Researcher: The target is a bacterial Rrf2 family transcriptional regulator.

Target sequence: MKLSTKTRYGTRIIIELALQLNKGAIQVSKISSSQKIPVKYLEQLLRTLKQAGLVKSVRGPKGGHLLVKNPEEIFLGEIVRLFEGQTDLVACVSSPETCEMAADCLVREAWYDATSVLYEKLDNISIADLIQSNGKYNPAACVSR

Starting minibinder: SSFIENLSPDDFDDVFRAMDIIEGAPPDEAYRMLRELKKKFPDDPDMKEIVEELEKTVDARAQ

Modeller: All structures and mutation effects here are computed predictions, not measurements.

Researcher: Is binding diminished when the binder carries E23D and I50E?

Modeller: Yes, predicted binding is diminished. Position 23 trades its salt bridge with target R8 for one with K2. I50E adds a hydrogen bond to target Y9 but puts a charge against P38 and Y41, which may prefer a nonpolar neighbour.

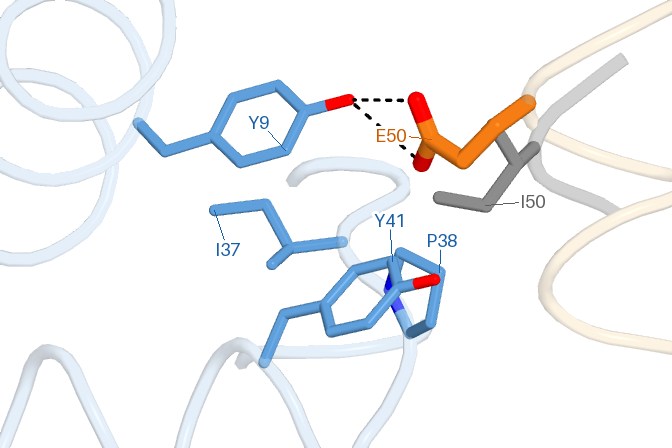
I50E near target Y9, P38 and Y41, with the old side chain gray, the new one orange and target residues blue. Each close-up shows one of several predicted models, with close polar atoms joined by dashes; only those that persist from model to model count as bonds in the text.

Researcher: Does F12Y with E53K weaken or strengthen the grip?

Modeller: Neither, the modelled grip is essentially unchanged, so the starting design stays the current lead. Either ring at 12 rests against target K40, Y41 and Q44. Binder K53 gains a hydrogen bond to target Y9, perhaps offset by repulsion from target R12.

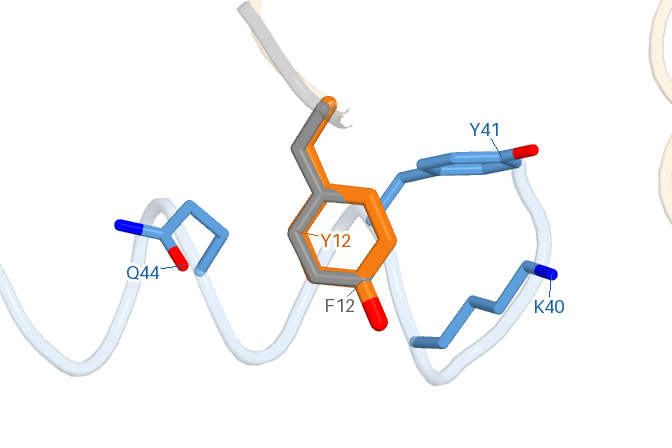
F12Y beside target K40, Y41 and Q44.

Researcher: Tell me if D46F compromises binding.

Modeller: Yes, predicted binding is severely compromised. The aspartate lies against target P38 and forms a salt bridge with K40. Phenylalanine cannot pair with that charge, a plausible cause, although this candidate has no reliable placement.

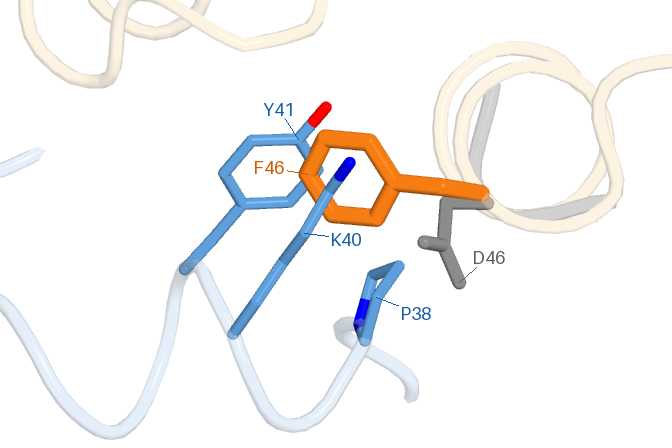
D46F overlaid on the earlier pose, near target P38, K40 and Y41.

Researcher: Is binding diminished with E23D and E49Q?

Modeller: No, it is predicted to be enhanced, and this becomes the current lead. Position 23 again switches from target R8 to K2, while position 49 leaves target K36 and keeps P38. These contacts don't reveal which mutation helps.

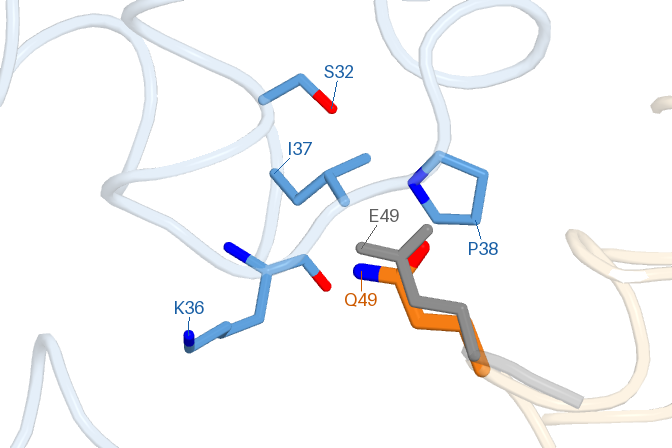
E49Q near target K36, I37 and P38.

Researcher: Does the reversal D23E weaken or strengthen the grip?

Modeller: Neither, the computed grip is about the same, so the current lead keeps D23. Glutamate pairs with target R8 instead of K2, apparently an even trade. That points to E49Q as the source of the previous gain.

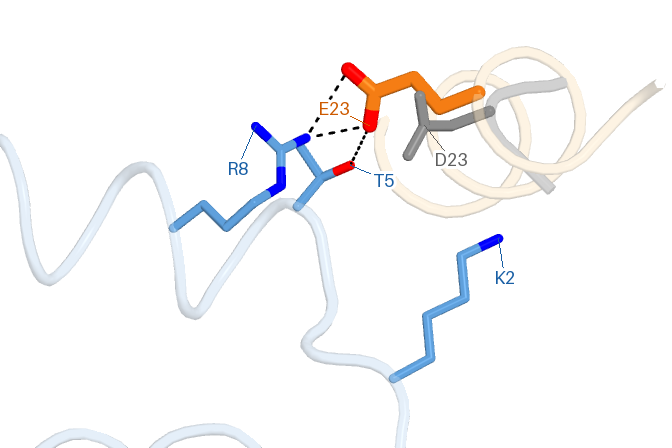
D23E near target K2, T5 and R8.

Researcher: Tell me if D14G with K38R compromises binding.

Modeller: It doesn't; predicted binding strengthens, and both mutations join the current lead. Neither position touches the target consistently, before or after. Binder F16 gains target I37 and binder M19 loses target Y9, but the contacts don't explain the improvement.

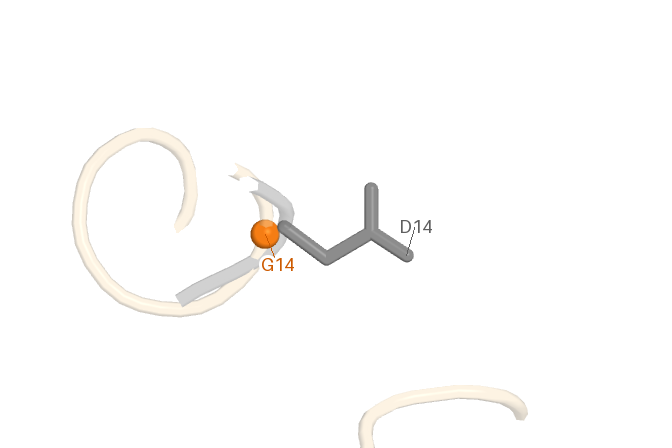
D14G, with no target residue close enough to draw.

Researcher: Is binding diminished in the D46Y, Q49V candidate?

Modeller: Yes, it is expected to be diminished. Valine still touches target P38. Tyrosine lies against target P38 and K40 but loses the salt bridge. Together with D46F, this suggests that the negative charge at 46 matters.

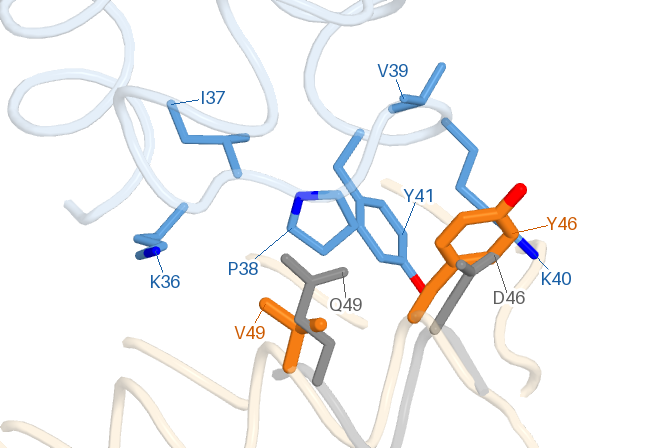
D46Y and Q49V near target K36, P38 and K40.

Researcher: Do D13E and M19R weaken or strengthen the grip?

Modeller: They greatly weaken the predicted grip, leaving no dependable pose. In the current lead, D13 pairs with target K6 and M19 touches target T5. A longer acid might misalign the first contact, or arginine's charge might disrupt the second.

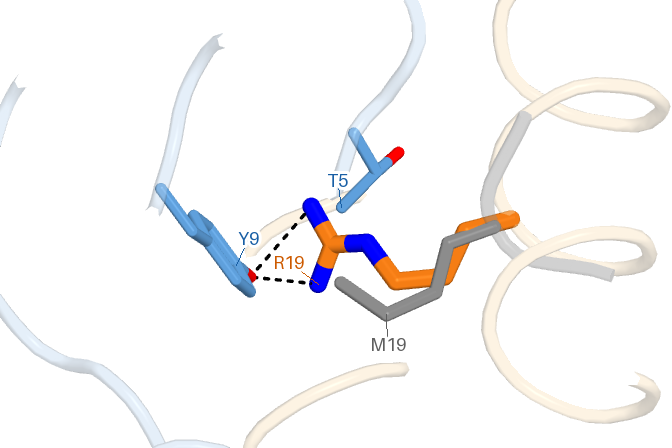
M19R near target T5 and Y9.

Researcher: Tell me if M19Q with E53A compromises binding.

Modeller: Yes, modelled binding falls sharply. Glutamine keeps target T5 and adds a hydrogen bond to Y9, while alanine loses target K36. Either greater polarity at 19 or lost packing at 53 could be responsible.

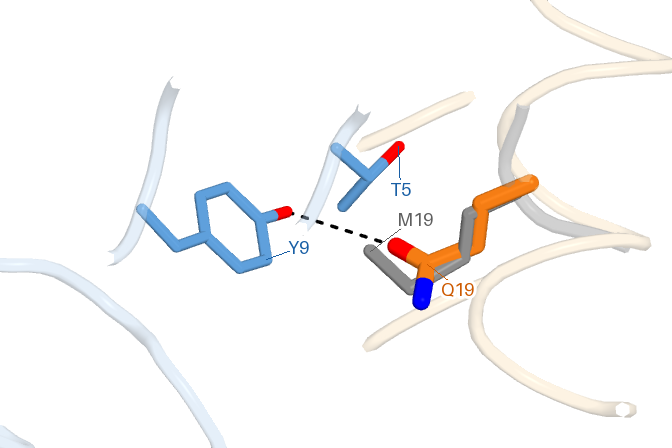
M19Q beside target T5 and Y9.

Researcher: Is binding diminished by F16I?

Modeller: Yes, greatly, in the prediction. From the binder's second helix, phenylalanine reaches target T5, K6, I37, Y41 and L45. Isoleucine retains only T5 and K6. Being hydrophobic seems insufficient without the ring's reach.

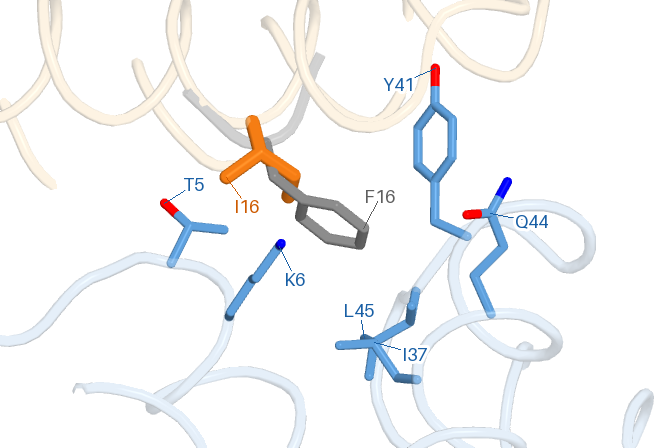
F16I among target T5, K6, I37, Y41 and L45.

Researcher: Do M19Y and D20L weaken or strengthen the grip?

Modeller: They weaken the computed grip drastically, and the binder's placement becomes uncertain. Binder D20 hydrogen-bonds to both the backbone and side chain of target T5, which leucine's side chain cannot do. A bulky tyrosine at 19 might also crowd that threonine.

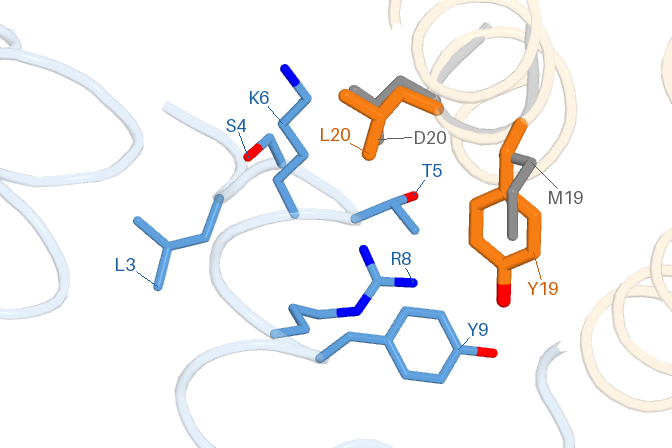
D20L and M19Y overlaid on the earlier pose, near target S4, T5 and Y9.

Researcher: Tell me if F16Y with Q49D compromises binding.

Modeller: Yes, predicted binding is compromised. Tyrosine hydrogen-bonds to the backbone of target Y41 and reaches Y9 and Q44, but loses I37. The shorter aspartate only grazes target P38, and binder K56 now sits near the like-charged target K36. Either mutation could carry the cost.

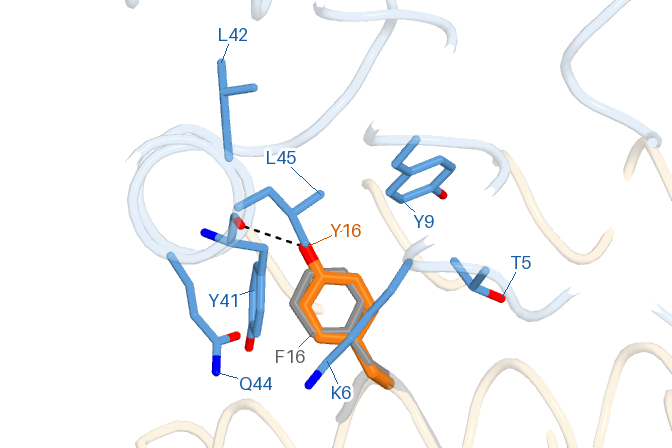
F16Y among target T5, K6, Y9, Y41, Q44 and L45.

Researcher: Is binding diminished with D20H and E53Y?

Modeller: Yes, modelled binding is greatly diminished. Tyrosine preserves contact with target K36. Histidine keeps a backbone hydrogen bond with target T5 but loses the bond to its side chain, which may be the more damaging change.

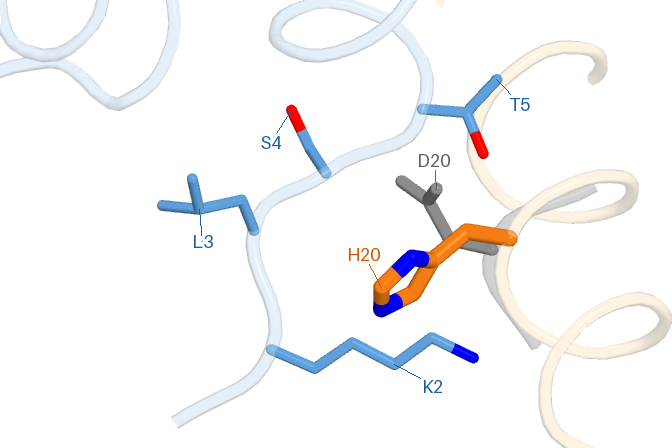
D20H near target K2, S4 and T5.

Researcher: Does D20Q with E53Y weaken or strengthen the grip?

Modeller: It weakens the expected grip severely, with no trustworthy pose. Glutamine is longer than aspartate and neutral, so it may fit target T5 poorly. E53Y is present again, however, so position 20 cannot take all the blame with certainty.

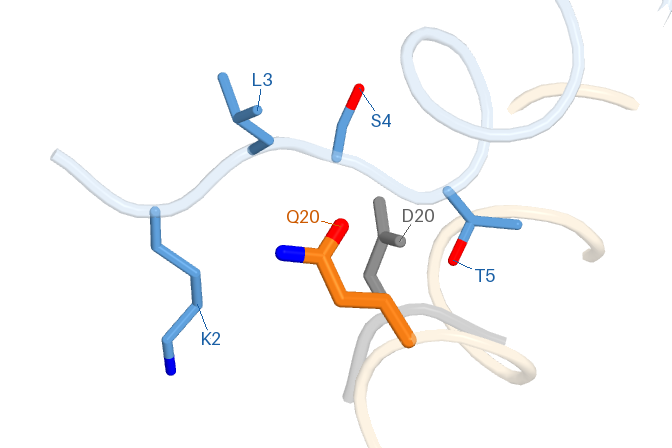
D20Q near target K2, S4 and T5.

Researcher: Tell me if F12L with V15M compromises binding.

Modeller: No, predicted binding is intact but no better, so the current lead stands. Leucine still covers target K40, Y41 and Q44, and methionine meets Y41 as valine does. This patch seems to accept several hydrophobic shapes.

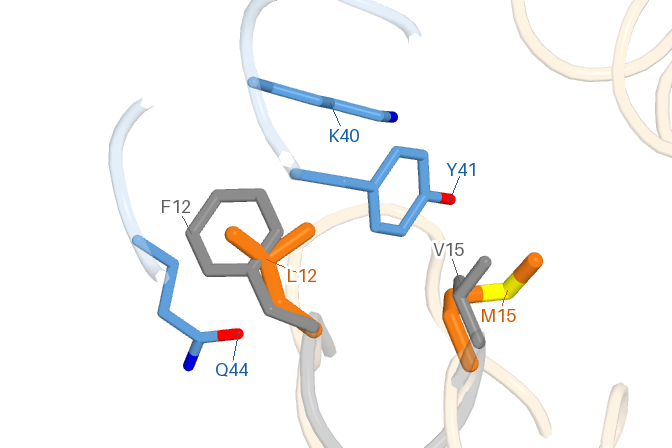
F12L and V15M beside target K40, Y41 and Q44.

Researcher: Is binding diminished by D23E, now that the binder carries G14 and R38?

Modeller: No, predicted binding is enhanced, and this becomes the current lead. Here aspartate pairs with both target K2 and R8. The longer glutamate gives up K2, keeps R8 and adds a hydrogen bond to target T5. That bond is absent from the earlier D23E candidate, which may explain the different outcomes.

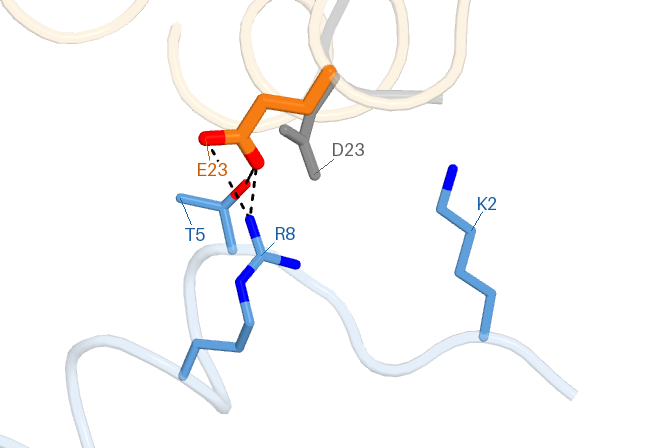
D23E beside target K2, T5 and R8.

Researcher: Do F16L and I50R weaken or strengthen the grip?

Modeller: They weaken the modelled grip greatly, and no reliable pose emerges. Leucine probably cannot span target T5, K6, I37, Y41 and L45 as the ring does, while arginine brings a charge to where isoleucine meets target P38 and Y41.

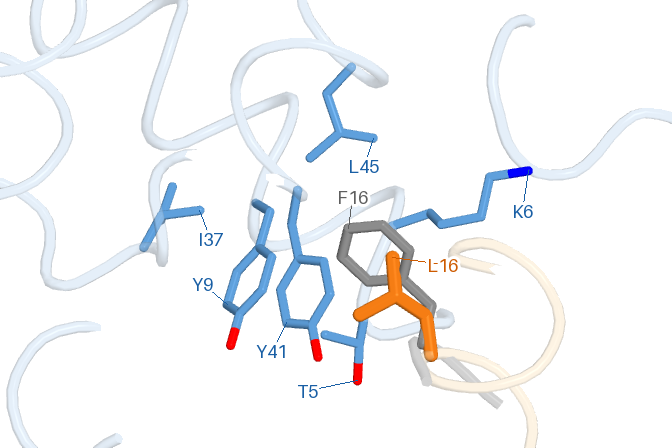
F16L near target T5, K6, I37, Y41 and L45.

Researcher: Which design is best overall?

Modeller: The one carrying D14G, K38R and E49Q, with E23 restored. Its predicted binding is far better than the starting design's, and its interface is modelled with confidence.

Final sequence: SSFIENLSPDDFDGVFRAMDIIEGAPPDEAYRMLRELRKKFPDDPDMKQIVEELEKTVDARAQ

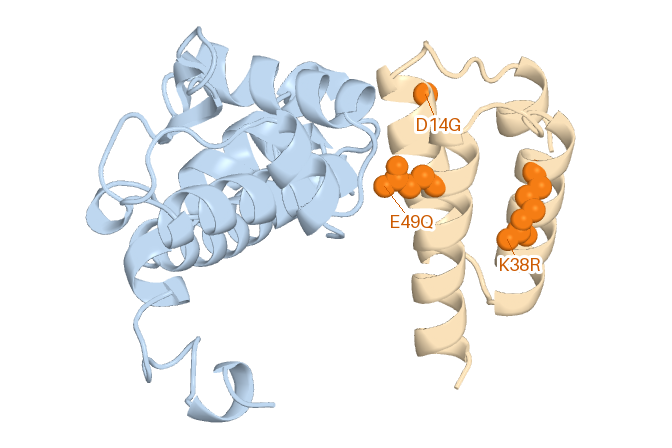
The final complex, with the target pale blue, the binder pale orange and side chains that differ from the start as orange spheres.

Researcher: What does this target want from a binder?

Modeller: The predictions favor a hydrophobic centre built on binder F16, with M19 against target T5 and Y9, and I50 against target P38 and Y41. Binder positions 12 and 15 also cover Y41 but tolerate other hydrophobic side chains.

Around that centre, they favor binder acids facing the target's basic residues: D10 and D46 with K40, D13 with K6, and E23 with R8. Binder D20 supplies hydrogen bonds to target T5, and neutral glutamine is preferred at 49. Binder G14 and R38 are favored as a pair, for reasons the contacts leave open.

The clearest things to avoid are losing the ring at 16 and replacing the acid at 46 with an aromatic. Charge at 50 and substitutions at 19 or 20 also look unfavorable, though that evidence comes only from paired mutations.